Designing a minibinder against a Micrococcales cupin protein

This site asks a binder to recognize a largely polar surface made mostly of loops, with many acidic side chains, exposed backbone groups and a few hydrophobic residues. Polar groups that give up their water need well-placed partners in return.

The target is a cupin type-2 domain-containing protein from Micrococcales, possibly a single domain of it.

Target sequence: MHQTHIDEVEGTRFGAPYTREIKHLHTPWGTGAEHLWMGMSVVPVGSESNPHIHEAQEESFFVHEGVGEVVVDDVAVPVRPGSLVVIAAGELHQLRNTGDVDLRVLCSVAPPFSADQFEDVHDPNG

Starting 66-residue binder: MDVLIKGNYAAVYNPKTKQYNARKFEDVKNMDYKIEEDDEYAYFILNGKKYRMEKSIGEKLRKLLQ

Folding the sequences together gives this model.
């Protein structure tokens, strides 16, 4: 059994132009995740994630706090606390903060990320 | 291959993060990019990094980025 709280977790910090933090909650390297990765994406006011595609993973976004949009294949879906958006493998997606507080989104990804996927966060092409 | 076209986006593969990172064509036009070819493949050069693609994708990108 593992337990934690998002306030106790350090994250990977991304700089401009996609300024945000991703707090790693359930991972292969931290909590022994075998089937999924879970994290909290924290997107400051006026910021967004890079648009990207996971070729072989599905992802879910469950909005904990704030308001924004999830863009999936160029379709913008407004989100608020309690919203769920599920993104299939191969779908282009982007998370955008359109509100006046941090957008906090619980993310699940299956199969899980590996730790090395968060080491190259300063690549100008993403 | 390392380049996808999806809607109005060009997406390039990062083997470390194992994902494609996408940019709108309008944004790519304002970036440092080139499209080159050899006998087998086309190459998208974006901010000094080189991405391999089929020549048909290279032809599409040339038209979309005009």
């Amino acid at each position: 059994m593992h337990q934690t709280h998002i306030d106790e977790v350090e994250g990977t910090r991304f700089g401009a132009p996609y300024t945000r933090e991703i707090k790693h909650l359930h991972t292969p390297w931290g909590t022994g995740a075998e089937h999924l990765w879970m994290g909290m994406s924290v997107v400051p006011v006026g910021s967004e994630s890079n648009p990207h595609i996971h070729e072989a993973q599905e992802e879910s976004f469950f909005v904990h706090e704030g308001v924004g949009e999830v863009v999936v294949d160029d379709v913008a879906v407004p989100v608020r606390p309690g919203s769920l958006v599920v993104i299939a493998a191969g779908e282009l997606h982007q998370l955008r903060n359109t509100g006046d507080v941090d957008l906090r989104v619980l993310c699940s990804v299956a199969p899980p990320f590996s730790a090395d996927q968060f080491e190259d966060v300063h690549d100008p092409n993403g | 291959m390392d380049v996808l076209i999806k809607g109005n986006y060009a997406a390039v593969y990062n083997p470390k993060t194992k994902q494609y990172n996408a940019r709108k064509f309008e944004d790519v036009k304002n970036m440092d990019y080139k499209i080159e070819e050899d006998d087998e493949y086309a190459y998208f050069i974006l901010n000094g990094k080189k991405y391999r693609m089929e020549k048909s994708i290279g032809e599409k990108l040339r038209k979309l980025l005009q």

All structures and outcomes here are computed predictions, and none has been measured in a laboratory. Every change is made in the binder, and each mutant is built on and compared with the reference, the best design up to that point.

1. Lys6 to Leu replaces a first-strand residue that forms a salt bridge with target Asp73 and a hydrogen bond to the target's Gly90 backbone. Predicted binding is much weaker. Leucine rests against target Ile53 but makes neither polar contact, and the hydrophobic gain probably cannot cover that loss.

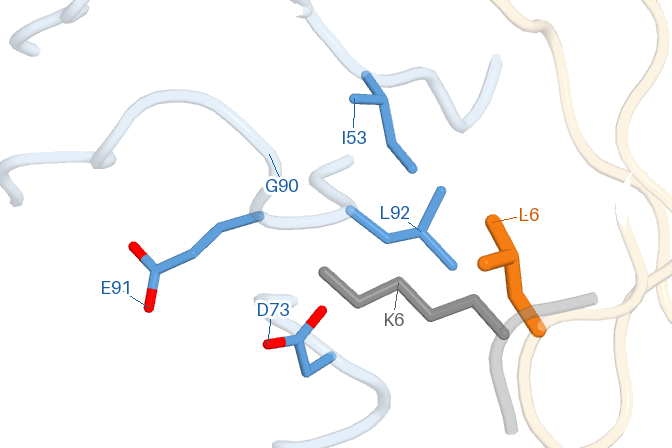
Lys6 to Leu near Ile53, Asp73 and Gly90, with the old side chain gray, the new one orange and target residues blue. Dashes in these pictures mark polar contacts in a single prediction; the discussion ignores those that don't recur across predictions.

2. Ala11 to Phe, in the second strand, comes with Met31 to Ile, in a loop. The old residues only graze target Ile53 and Asn125, respectively. The pair is predicted to impair binding severely, and the model cannot place the binder reliably. Crowding by the phenyl ring is possible, but neither change is isolated.

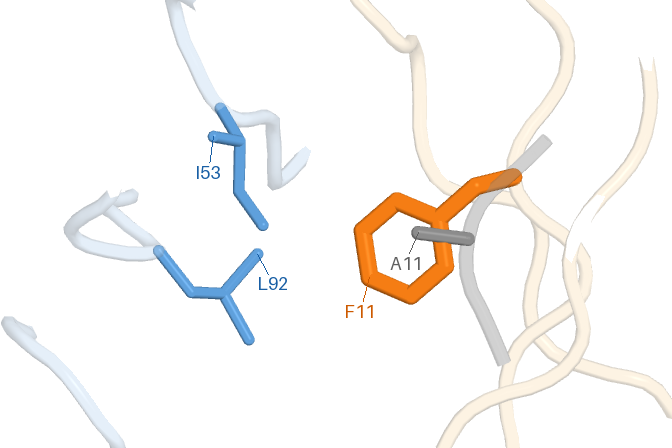
Ala11 to Phe beside target Ile53 and Leu92.

3. Thr17 to Met alters a loop residue whose backbone hydrogen-bonds to target Gln117. The mutant is predicted to bind better and becomes the reference. Methionine keeps that bond and reaches target Pro124, while binder Asn14 and Asn21 gain bonds to that proline's backbone. Extra reach probably helps, although some other hydrogen bonds are lost.

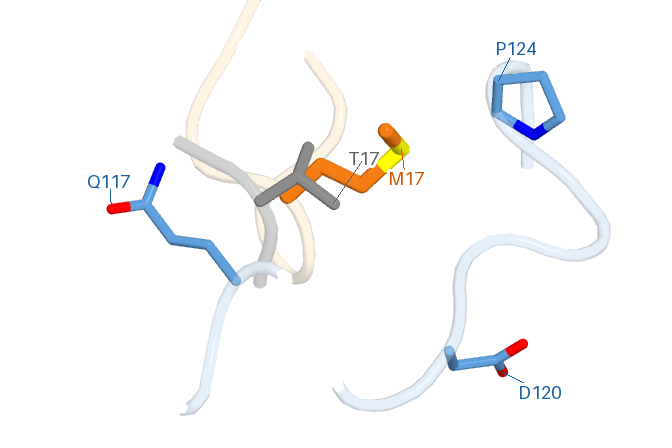
Thr17 to Met with target Gln117, Asp120 and Pro124.

4. Lys16 to Arg changes a loop residue paired with target Asp120, and Lys24 to Glu reverses a third-strand charge close to target Arg96. Together they are predicted to be neutral and are not kept. Arg16 retains the salt bridge and adds bonds to the target backbone at Asp120 and Asp123, while Glu24 finds no lasting partner. Removing the apparent repulsion brings no net gain in this pairing.

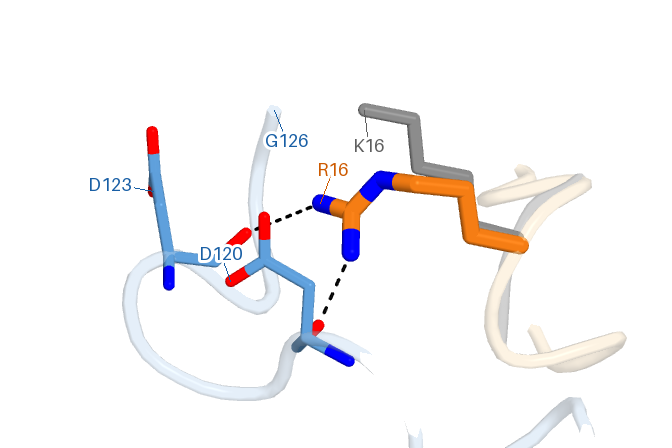
Lys16 to Arg near target Asp120, Asp123 and Gly126.

5. Tyr20 to Phe and Asn21 to Tyr both lie in the third strand. Tyr20 pairs backbones with target Ile53 and lies against Ile53 and Glu55, while Asn21 hydrogen-bonds to target Asn50 and the Pro124 backbone. The combination is expected to reduce affinity. Phe20 preserves its contacts, whereas Tyr21 trades its hydrogen bonds for packing against target Asn50 and His52, making it the likelier cause.

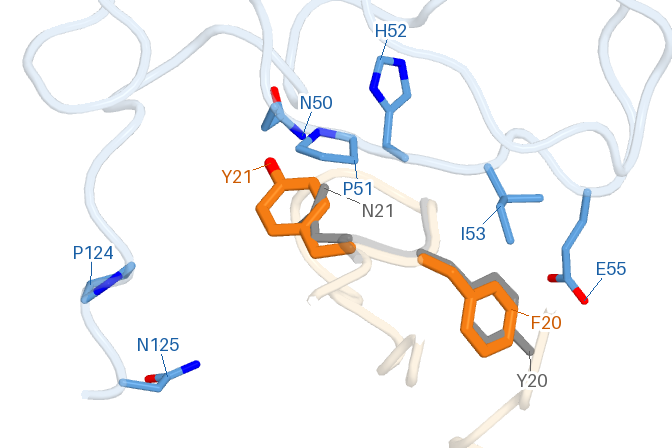
Tyr20 to Phe and Asn21 to Tyr among target Asn50, His52, Ile53, Glu55 and Pro124.

6. Lys6 to Arg is combined with Lys18 to Gln. Lys6 engages target Asp73 and Gly90, and third-strand Lys18 contacts target Ser114, Asp116 and Gln117. Predicted binding is about the same, so the reference stands. Arginine keeps both polar contacts that leucine lost and adds target Ile53, suggesting that either basic residue suits position 6. Gln18 retains only the Gln117 contact, so a gain and a loss could be cancelling.

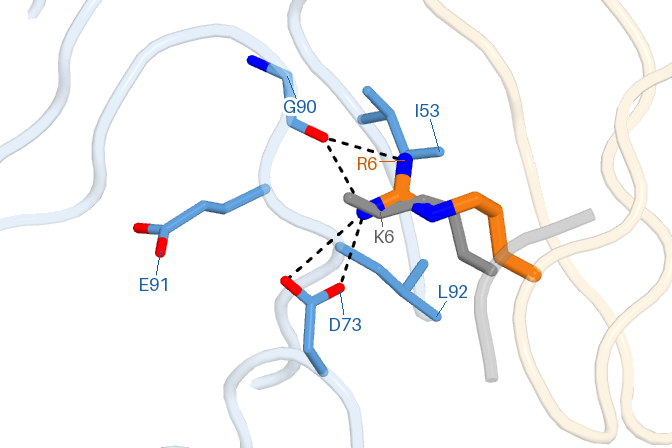
Lys6 to Arg with target Ile53, Asp73 and Gly90.

7. Met17 to Gln accompanies Lys49 to Arg, in the sixth strand. Met17 contacts target Gln117 and Pro124, and Lys49 meets target Gly126. The pair is expected to enhance affinity, and this mutant becomes the reference. Gln17 keeps the Gln117 bond and adds hydrogen bonds to the target backbone at Asp120 and Gly126. Arg49 forms salt bridges with target Asp120 and Asp123, both of which also bond to binder Asn14. Hydrogen-bond donors seem to suit this acidic stretch, though neither change can be credited alone.

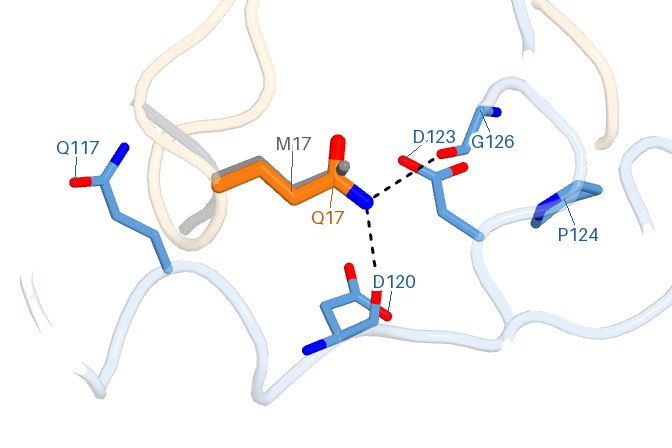
Met17 to Gln near target Gln117, Asp120, Pro124 and Gly126.

8. Asn21 to Gly is paired with Arg49 to Lys. Asn21 bonds to target Asn50 and touches Gly126, while Arg49 bridges target Asp120 and Asp123. The mutant is predicted to bind far worse. Glycine makes only glancing contacts, and lysine holds Asp123 and Gly126 but loses Asp120. Both may contribute, and glycine could also loosen the strand.

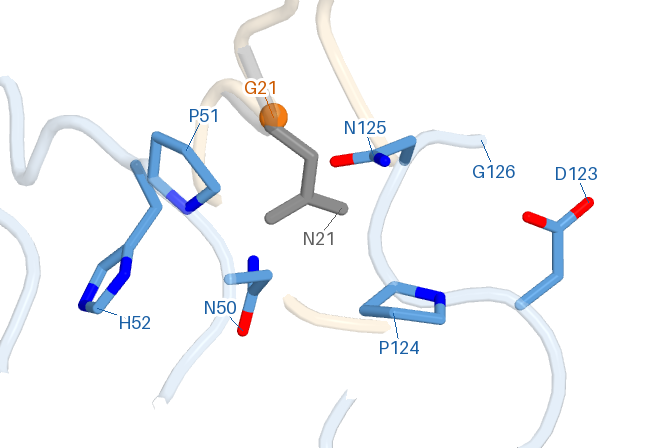
Asn21 to Gly with target Asn50, Pro51, His52 and Gly126.

9. Tyr51 to Ile removes a sixth-strand side chain that hydrogen-bonds to target Asn125. This is predicted to be deleterious. Isoleucine makes no persistent target contact, and binder Asn14 loses its bonds to target Asp120 and Asp123. Tyrosine's length and hydroxyl probably help secure the target's C-terminal loop.

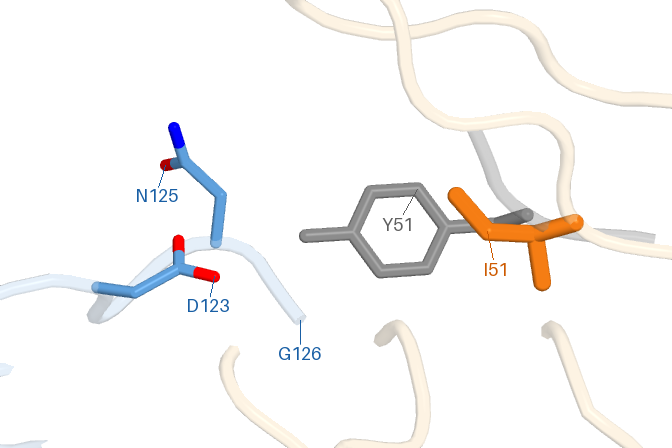
Tyr51 to Ile near target Asp123, Asn125 and Gly126.

10. Lys16 to Arg is now tested alone, at a residue resting against target Asp120. Predicted binding is essentially unchanged, and lysine stays. Arginine makes the same contact, so the two appear interchangeable here, consistent with mutant 4.

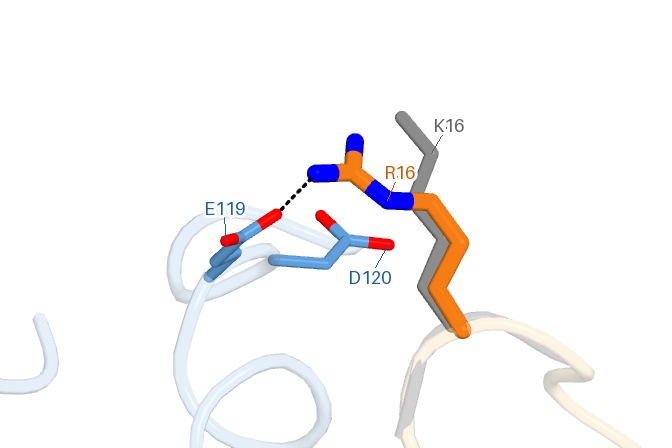
Lys16 to Arg beside target Glu119 and Asp120.

11. Asn14 to Asp alters a second-strand residue that hydrogen-bonds to target Asp120 and Asp123. The change is predicted to impair binding. Asp14 has no stable partner, and binder Gln17 loses its bonds to target Asp120 and Gly126. Size hardly changes, so the likely cause is putting a negative charge in place of a donor beside two carboxylates.

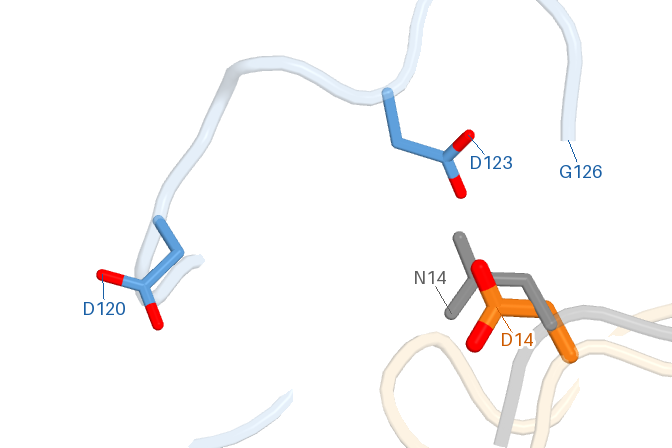
Asn14 to Asp with target Asp120, Asp123 and Gly126.

12. Lys16 to His and Gln17 to Thr change adjacent loop residues. Lys16 touches target Asp120, and Gln17 bonds to target Gln117, Asp120 and Gly126. Predicted binding is far weaker. Histidine only brushes the target, threonine keeps just its backbone bond to Gln117, and binder Asn14 and Arg49 both lose target Asp120. Shorter side chains probably undo this network, but their shares cannot be separated.

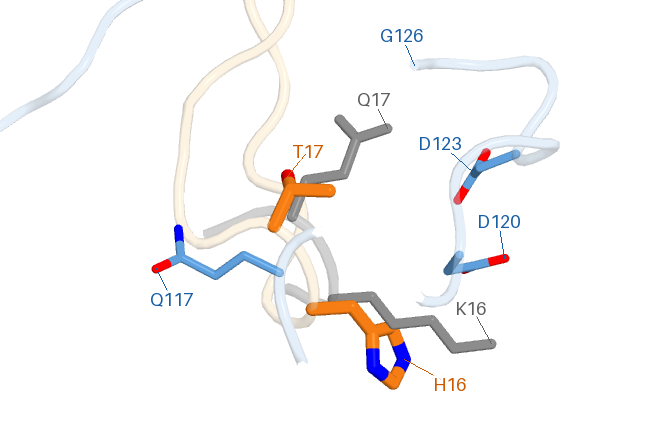
Lys16 to His and Gln17 to Thr near target Gln117, Asp120, Asp123 and Gly126.

13. Ala22 to Val enlarges a third-strand residue that pairs backbones with target Pro51 and sits against Pro51 and Leu92. It is expected to reduce affinity sharply. Valine adds contact with target Ile53, but the backbone bond disappears, as does binder Tyr9's packing against Pro51. The branched side chain probably wedges the chains apart.

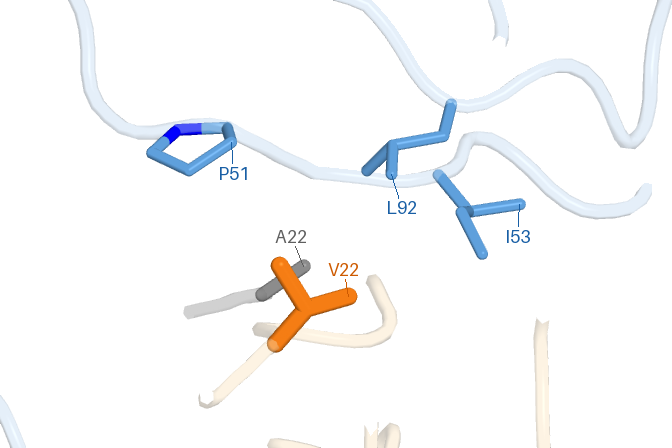
Ala22 to Val among target Pro51, Ile53 and Leu92.

14. Gln19 to Ile changes a third-strand residue lying against target His52. The mutant is predicted to bind worse. Isoleucine still touches His52, so the local contacts do not explain the result. Farther away, binder Asn8 and Tyr9 lose their hold on target Asp74, which may reflect a shifted pose.

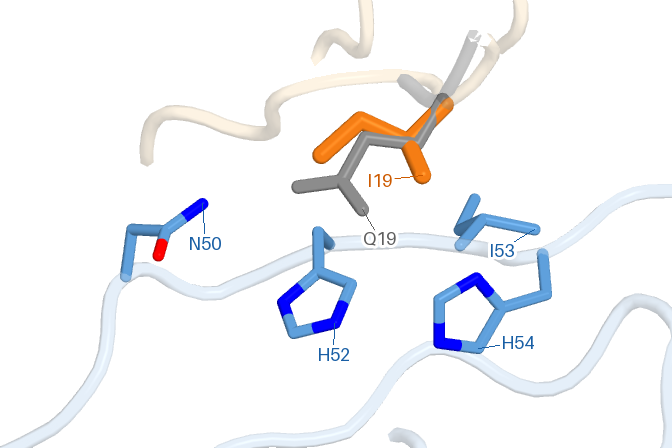
Gln19 to Ile with target Asn50, His52, Ile53 and His54.

15. Met31 to Gln replaces a loop residue that scarcely reaches target Asn125. Predicted binding is weaker. Glutamine makes no consistent target contact, and binder Tyr9, Asn14 and Gln17 lose hydrogen bonds. With so little direct contact to lose, an effect on the binder's own packing is plausible but unproven.

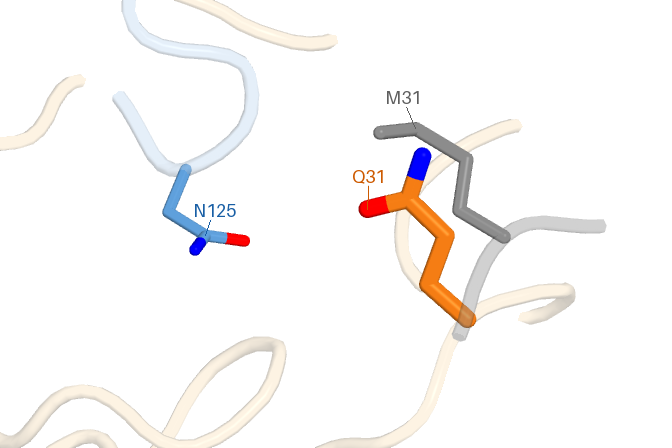
Met31 to Gln near target Asn125.

16. Asn21 to Leu puts a similarly sized hydrocarbon in place of the amide that bonds to target Asn50 and touches Gly126. The change is predicted to be deleterious. Leucine settles against target Asp123, Asn125 and Gly126 but cannot bond to Asn50. Tyrosine and glycine also lost that bond, and this single change supports the inference that it matters.

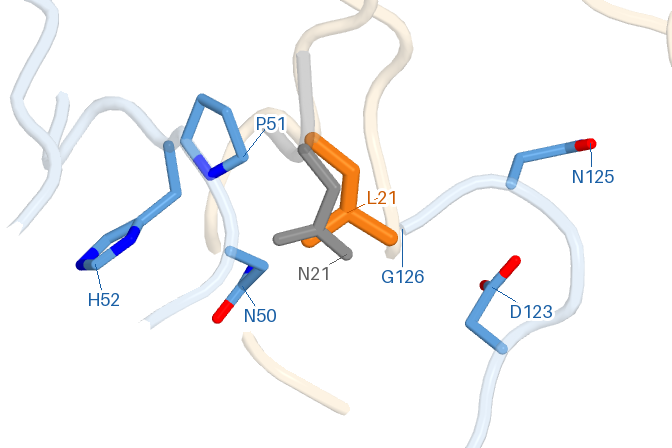
Asn21 to Leu with target Asn50, Asp123, Asn125 and Gly126.

17. Gln17 to Thr comes with Tyr20 to Pro. Gln17 bonds to target Gln117, Asp120 and Gly126, and Tyr20 pairs with target Ile53 and touches Glu55. Together they are predicted to impair binding drastically, and no dependable binding arrangement emerges. Proline lacks a backbone NH and probably disrupts strand pairing, though the shorter residue at 17 may also contribute.

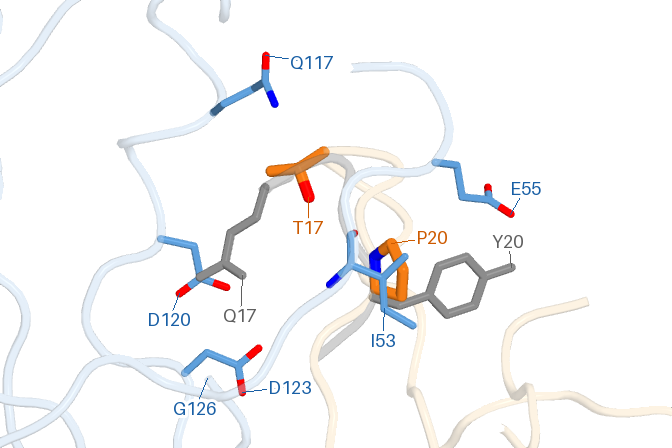
Gln17 to Thr and Tyr20 to Pro, overlaid on the reference's pose, near target Ile53, Glu55, Gln117 and Asp120.

18. Arg23 to Ala trims a third-strand residue that packs against target Tyr18 and hydrogen-bonds to both Tyr18 and the Pro124 backbone. The change is predicted to be neutral and is not kept. Alanine loses these contacts, while binder Arg49 gains one with target Pro124. The Arg23 contacts apparently contribute little or are compensated.

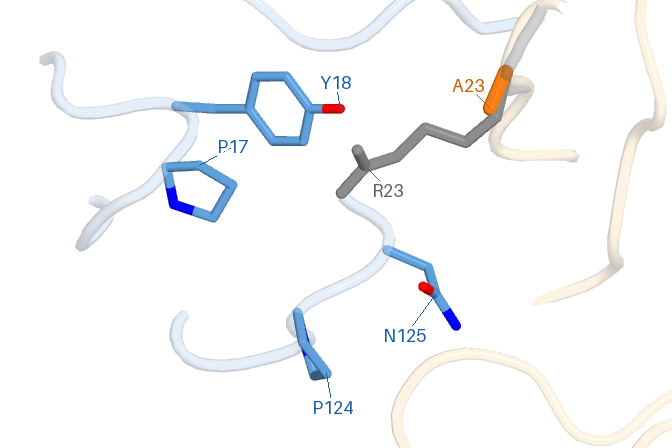
Arg23 to Ala beside target Pro17, Tyr18, Pro124 and Asn125.

The best design overall is mutant 7, which differs from the start by Thr17 to Gln and Lys49 to Arg. It is predicted to bind better than the starting design, with a confidently modelled interface.

Final binder: MDVLIKGNYAAVYNPKQKQYNARKFEDVKNMDYKIEEDDEYAYFILNGRKYRMEKSIGEKLRKLLQ

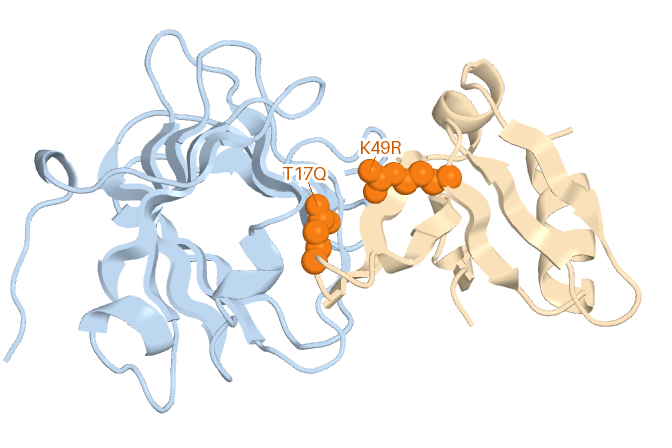
The final complex, with the target pale blue, the binder pale orange and side chains that differ from the start as orange spheres.

Against this target, the predictions favor a close backbone pairing flanked by polar contacts. Binder positions 20 and 22 pair with target Ile53 and Pro51. Keep alanine at 22, and keep an aromatic residue at 20, where proline is best avoided. Position 21 favors asparagine, able to bond to target Asn50, and position 6 favors a basic side chain for target Asp73 and Gly90.

At the target's acidic C-terminal stretch, the predictions favor neutral donors and positive charge: binder Asn14 for Asp120 and Asp123, Gln17 and Arg49 as a pair, and Tyr51 for Asn125. Binder Gln19 and Met31 are also worth retaining, for less clear reasons, while position 16 accepts lysine or arginine and position 23 tolerates alanine. Avoid negative charge at 14, added bulk at 22, and hydrophobic replacements that sacrifice the polar contacts at 6, 21 or 51.